Changing a minibinder against plant LSm1

The target was U6 snRNA-associated Sm-like protein LSm1 from Mesangiospermae.

Target sequence: MNQKKIKSQPINYKEKILVWLRDGRKIIGTLRSFDHFDNVVVEGACERIIVDHYFSDIPFGLYVIRGENIMLMGELKTQELPNYMVRVSVQEIKDAKKTEIETLDLKETMRKRMEFLDCLD

Starting binder: MTLEEFKAEIERLLEVAKEEGPGGYYEAKNFLINFLATHPGPSEEEIMEMAEEIEELVAEKIKELQ

Predicted complex (target, then binder):
Amino acid sequence: MNQKKIKSQPINYKEKILVWLRDGRKIIGTLRSFDHFDNVVVEGACERIIVDHYFSDIPFGLYVIRGENIMLMGELKTQELPNYMVRVSVQEIKDAKKTEIETLDLKETMRKRMEFLDCLD
Amino acid sequence: MTLEEFKAEIERLLEVAKEEGPGGYYEAKNFLINFLATHPGPSEEEIMEMAEEIEELVAEKIKELQ
């Protein structure tokens, strides 16, 4: 478990942030607080799911993220998405994401085989 | 922006950061954050690996300045 990422974030309180989780989820909201273990409380949190040019923001409200689950976080300076992005329903984006994840399973399997070949444990 | 253009810009920012200190690393991280907010992120393994590398470099450079 890698816990060192959150400590490098120079983020002011009350800023809109993006938190990229180790499971691939993207949480967007306002930084409310964090502690010495890099646990983060996000106010007005939503999960942004993006597939191709489609997206949906799924609201969570007040959300606590454990620092050990954070891959990367930082200030999200843009308030709006590019004009080519199309908002869809939560069900539509979940269906699209399922298809994307099935495609990723093949790539992950190949990556694990390459790691095994490079590292003889 | 295409994935290839994204990778090229990240690599450029990282090369600059090796010579100029933590400002360049923050620029690379800010660029990645904005990319993640507007593109499907988890489907691209190289971006995930680059994100980990950028975060480690930023953390180490910040500690060196403190």

All structures and changes in binding described here were predicted by computation, and none was measured.

The first variant changed binder isoleucine 33 to alanine, which was predicted to stabilize the complex. From the binder's second helix, isoleucine had reached target Leu18, Leu72, Met73, Gly74 and Leu76. Alanine kept only Leu18 and Gly74, but binder Asn30 and Asn34 gained hydrogen bonds to the backbone of target Glu75. The smaller side chain probably let the helix settle against that strand, outweighing lost contacts near target Ser8 and Gln9. This became the current lead.

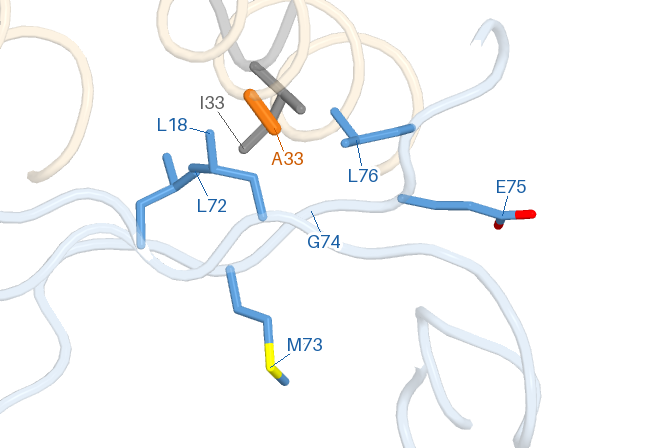
Isoleucine 33 to alanine near target Leu18, Gly74 and Glu75, with the old side chain gray, the new one orange and target residues blue. In every panel, a dashed line is a polar contact in that particular model; the text follows the consensus of the predictions, so the two can differ.

Changing histidine 39 to tryptophan left predicted binding about the same, so the lead stayed. Both versions of this loop residue hydrogen-bonded to target Lys26 through the backbone, and the larger ring found no additional partner.

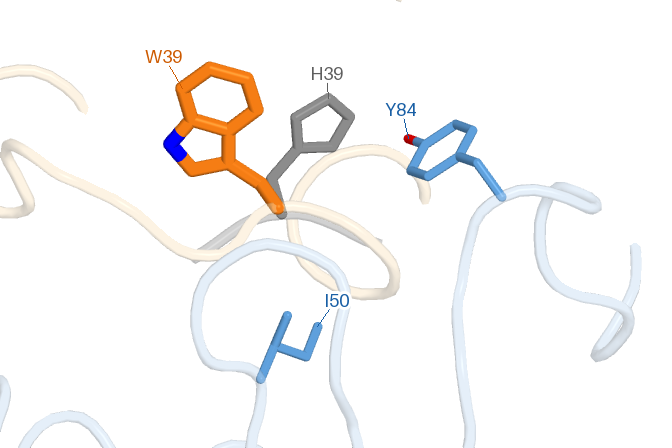
Histidine 39 to tryptophan, with target Ile50 and Tyr84.

Next came proline 42 to aspartate with glutamate 44 to aspartate, and the modelled interaction got stronger. Proline had rested against target Trp20, while neither new loop aspartate held a steady contact, so the contacts did not explain the gain. Both changes were carried forward, with their separate effects unknown.

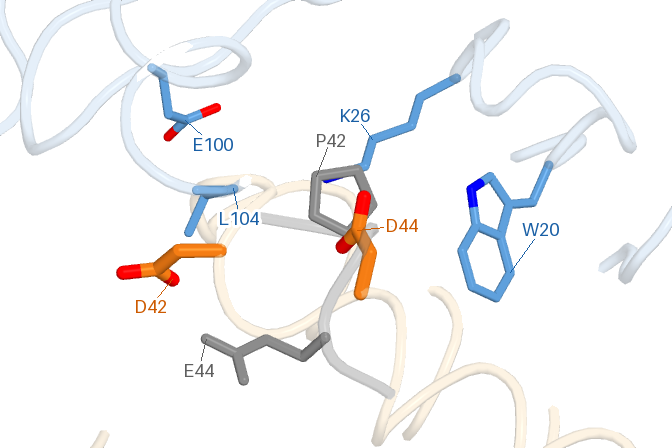
Proline 42 to aspartate and glutamate 44 to aspartate near target Trp20 and Lys26, with the old binder laid onto the new pose.

Asparagine 30 to isoleucine, paired with proline 40 to glutamine, scored far below the current lead and was dropped. The variant could not be placed reliably on the target. Asn30 had hydrogen-bonded to target Gln9 and the Glu75 backbone, which an isoleucine side chain cannot do, and Pro40 had touched target Ile50 and perhaps stiffened the loop. Either loss could have mattered.

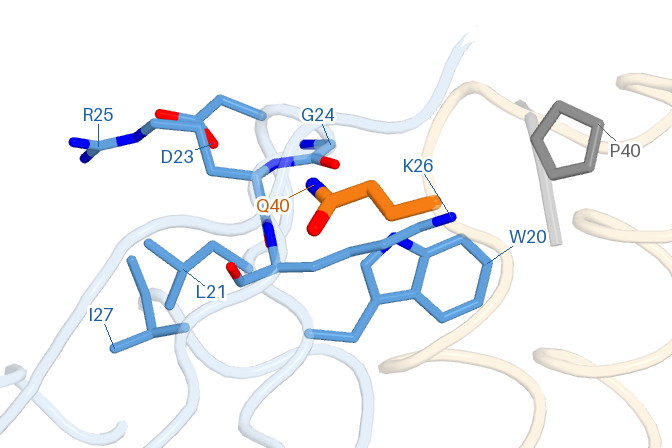
Proline 40 to glutamine near target Trp20, Gly24 and Lys26, with the variant laid onto the earlier design's pose.

With alanine 33 to methionine and aspartate 42 to isoleucine, predicted binding was weaker, and neither was kept. Methionine recovered contact with target Leu72 and Met73, but binder Asn30 lost its hold on target Glu75. Ile42 had no steady partner. This fitted the idea that bulk at 33 props the helix away from the strand, although the loop change could also have contributed.

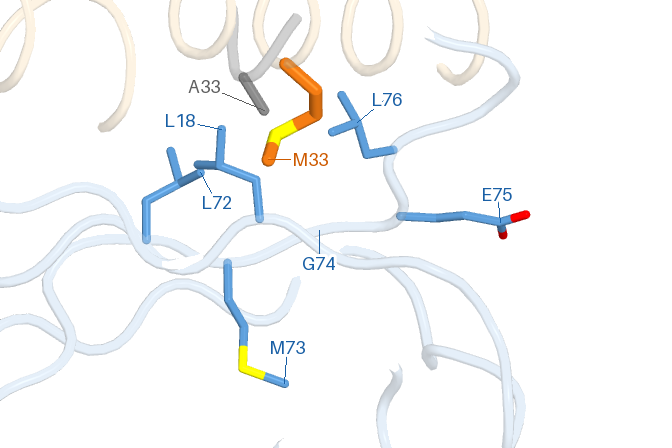
Alanine 33 to methionine, with target Leu18, Leu72, Met73 and Glu75.

Lysine 29 to arginine scored level with the current lead and was not adopted. Lysine had hydrogen-bonded to target Gln9, whereas arginine lay along target Leu72 and Met73 and bonded to the Met73 backbone. It looked like an even trade.

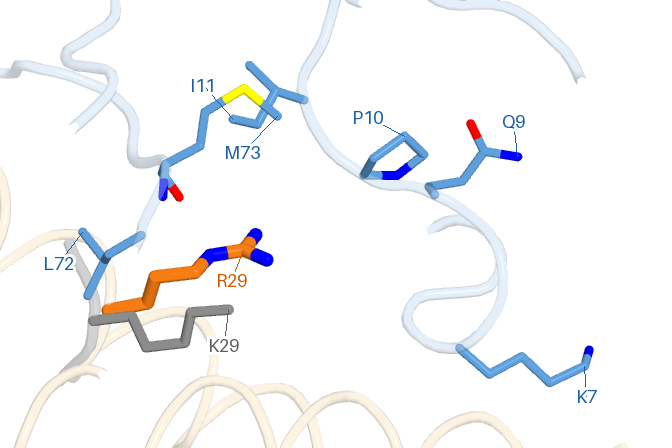
Lysine 29 to arginine, with target Gln9, Leu72 and Met73.

Another variant combined tyrosine 26 to glutamate, asparagine 30 to alanine and alanine 37 to asparagine. Predicted binding hardly moved, so the lead stood. Binder position 26 let go of target Ser8, Gln9 and Pro10, position 30 lost its hydrogen bonds, and backbone bonds to target Lys26 disappeared. Asn37 bonded to target Arg48, and binder Lys29 and Leu32 gained contacts with target Leu72 and Trp20, respectively. These may have compensated, but evidently Asn30's bonds were not indispensable.

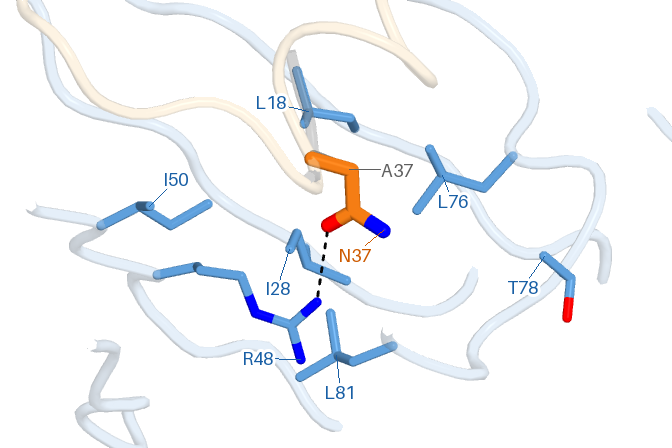
Alanine 37 to asparagine, with target Arg48 and Leu76.

Changing leucine 32 to arginine was predicted to destabilize the complex severely, and it was discarded. Leucine had sat against target Leu72, and with arginine no dependable binding arrangement emerged. The likely problem was a long, charged side chain pushed into the hydrophobic surface around target Leu72 and Trp20.

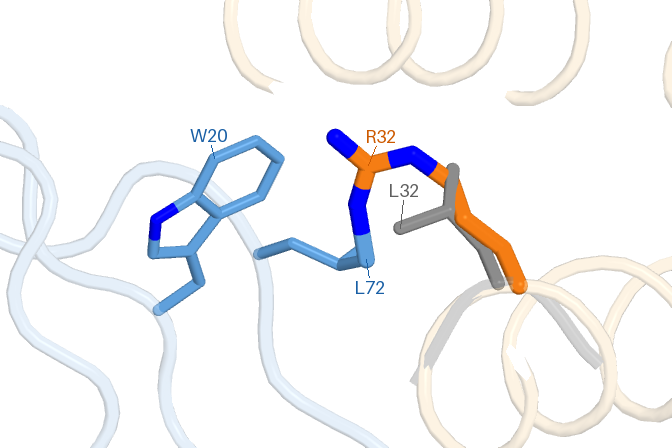
Leucine 32 to arginine, with target Trp20 and Leu72.

Threonine 38 to tryptophan scored above the current lead and replaced it. At the end of the second helix, threonine had touched only target Leu81 and Pro82. Tryptophan kept those, extended to target Arg48, Phe55 and Met85, and hydrogen-bonded to target Gln79. Its broad ring apparently filled a largely nonpolar patch that threonine was too small to cover.

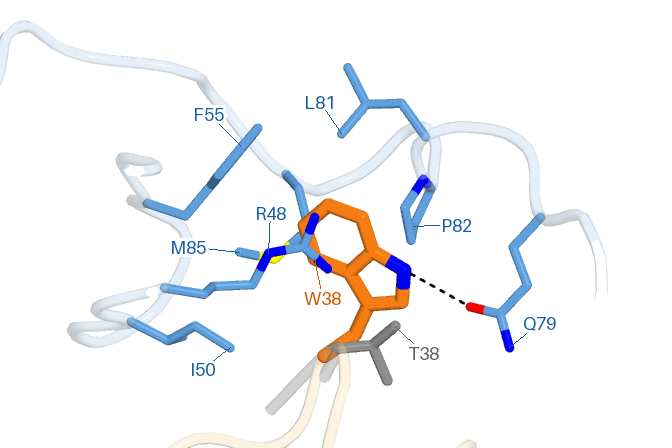
Threonine 38 to tryptophan, with target Arg48, Phe55, Leu81, Pro82 and Met85.

The modelled interaction got weaker when lysine 29 to arginine was combined with leucine 36 to isoleucine and glutamate 55 to arginine, so the set was rejected. Arg29 again traded target Gln9 for Met73, and Ile36 preserved leucine's contacts with target Leu18, Trp20 and Lys26. In the third helix, Glu55 had only grazed the target. Arg55 bonded to the backbone of target Met71 but came close to target Arg22, making charge repulsion a plausible cause.

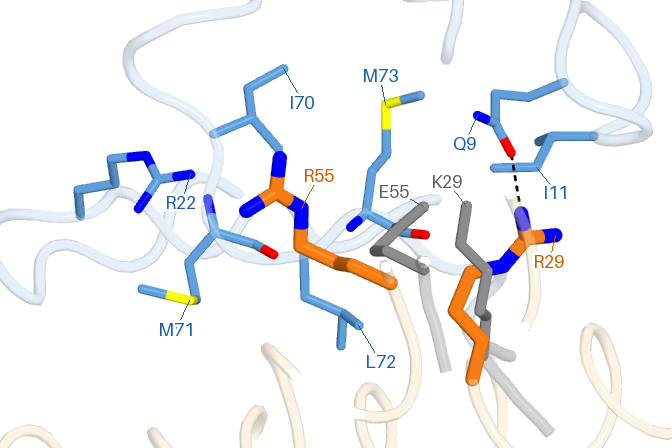
Lysine 29 to arginine and glutamate 55 to arginine, with target Gln9, Arg22, Met71 and Met73.

Glutamate 55 to arginine was then tried alone. It was expected to hurt binding and was not kept. The same Met71 bond and approach to target Arg22 appeared, while binder Asp44 and Met48 lost contact with target Trp20 and Met71, respectively. This change was therefore sufficient for a predicted loss, probably because the added bond could not offset the neighboring positive charges.

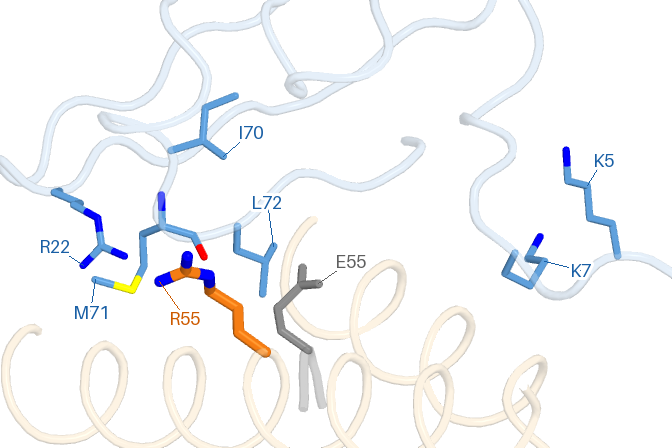
Glutamate 55 to arginine, with target Arg22, Met71 and Leu72.

Lysine 29 to arginine with histidine 39 to serine scored below the current lead, which remained in place. Arg29 bonded to the target Met73 backbone but gave up Gln9 and Leu72, while Ser39 retained the backbone bond to target Lys26. Binder Asp44 and Met48 again lost contacts. Since arginine had been neutral earlier, serine was a suspect, but it was never tested alone.

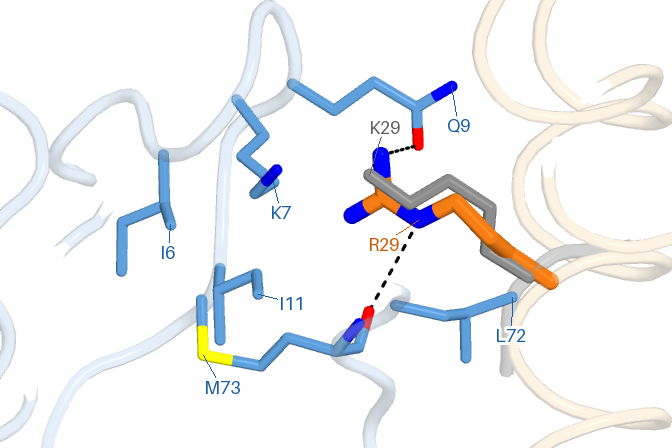
Lysine 29 to arginine, with target Gln9, Leu72 and Met73.

For asparagine 34 to proline with glutamate 55 to glycine, predicted binding was much weaker, and the pair was abandoned. No convincing model of the complex formed. Asn34 had hydrogen-bonded to target Gln79 and the backbones of Glu75 and Lys77. Proline cannot supply those bonds and tends to break helices, while glycine may have loosened the third helix, so both changes were plausible causes.

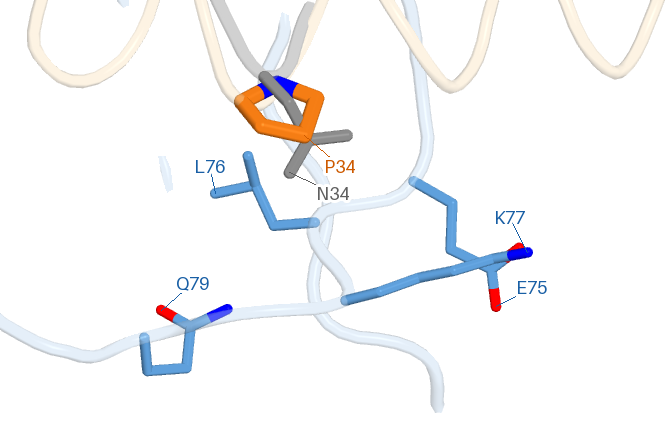
Asparagine 34 to proline, with target Glu75, Leu76, Lys77 and Gln79.

Lysine 29 to serine plus isoleucine 62 to asparagine was predicted to destabilize the complex and was set aside. The short serine still touched target Leu72 but lost Gln9, and Asn62 picked up target Lys5. Salt bridges formed from binder Asp42 to target Lys97 and from binder Glu55 to target Arg22. They apparently could not make up for the losses, which included third-helix contacts with target Met71 and Leu72.

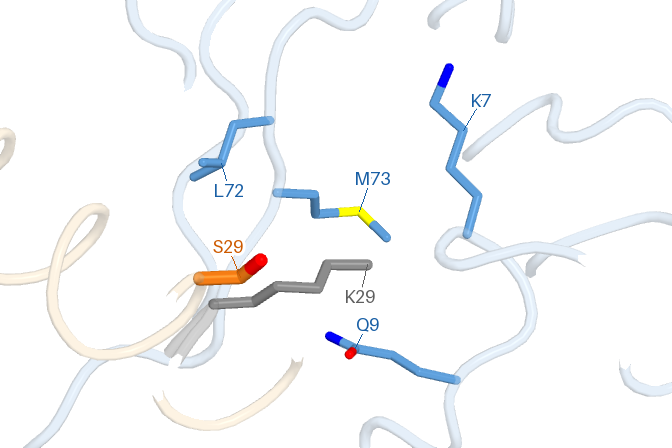
Lysine 29 to serine, with target Gln9 and Leu72.

Combining isoleucine 10 to phenylalanine, proline 22 to leucine and lysine 29 to arginine made the modelled interaction stronger, and all three entered the lead. Arg29 kept target Leu72 and exchanged Gln9 for bonds to the backbones of target Ser8 and Met73. Neither Phe10, in the first helix, nor Leu22, in the second, had a steady target contact. They may have helped through the binder's own fold, but no single change could be credited.

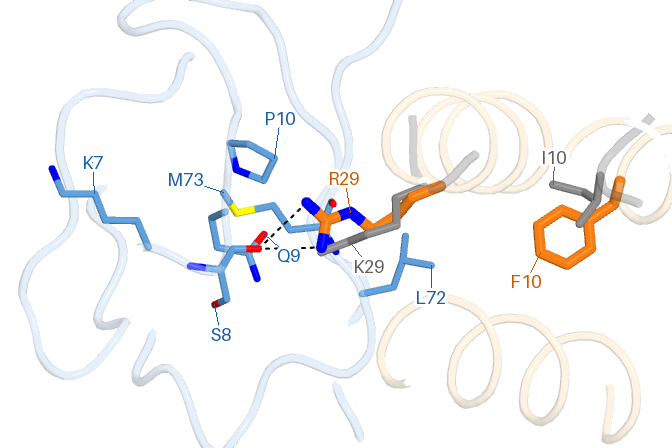
Lysine 29 to arginine and isoleucine 10 to phenylalanine, with target Ser8, Leu72 and Met73.

Leucine 36 to glutamine was expected to help binding and was carried forward. Glutamine touched the same target residues, Leu18, Trp20 and Lys26, although the backbone bond to Lys26 was lost. Binder Asp42 gained a backbone bond to target Trp20 and binder Met48 regained target Met71, while binder Ala51 left Trp20. The benefit may have come from this resettling of nearby residues.

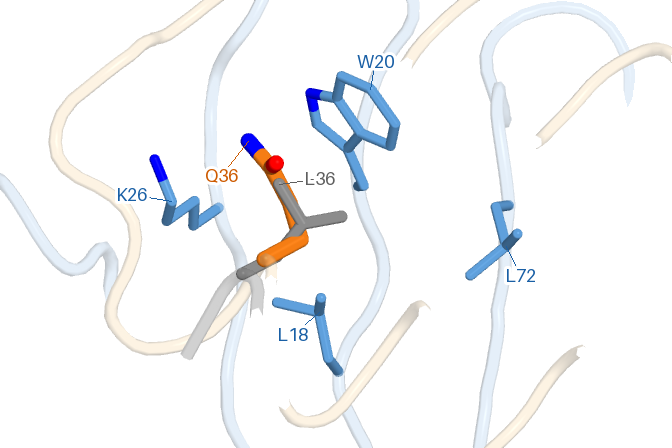
Leucine 36 to glutamine, with target Leu18, Trp20 and Lys26.

That variant was the best overall, with a confidently modelled interface and predicted binding far stronger than at the start.

Final binder: MTLEEFKAEFERLLEVAKEEGLGGYYEARNFLANFQAWHPGDSDEEIMEMAEEIEELVAEKIKELQ

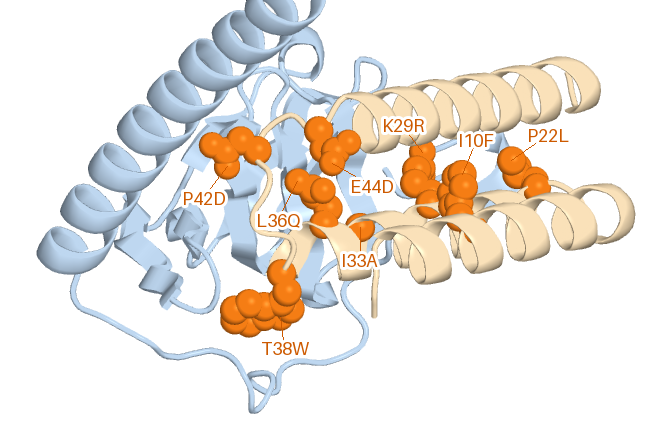
The whole final complex, with the target pale blue, the binder pale orange and side chains that differ from the start shown as orange spheres.

The predictions favored a binder whose second helix lay close along the target strands carrying Leu18, Trp20 and Leu72 through Glu75. On the binder, that meant hydrophobic leucine at 32, small alanine at 33, glutamine at 36, and a large tryptophan at 38 for the patch around target Phe55, Leu81 and Met85. Asparagines at 30 and 34 supplied hydrogen bonds to the target backbone, although Asn30 was replaceable in one combination. Long, basic side chains were accommodated at 29. Binder Ile47, Met48 and Ala51 together covered target Trp20, Met71 and Leu72 from the third helix.

The clearest things to avoid, by these predictions, were arginine at 32, arginine at 55 beside target Arg22, and bulk at 33. Proline or glycine within the contacting helices also looked risky, though they were only tested together.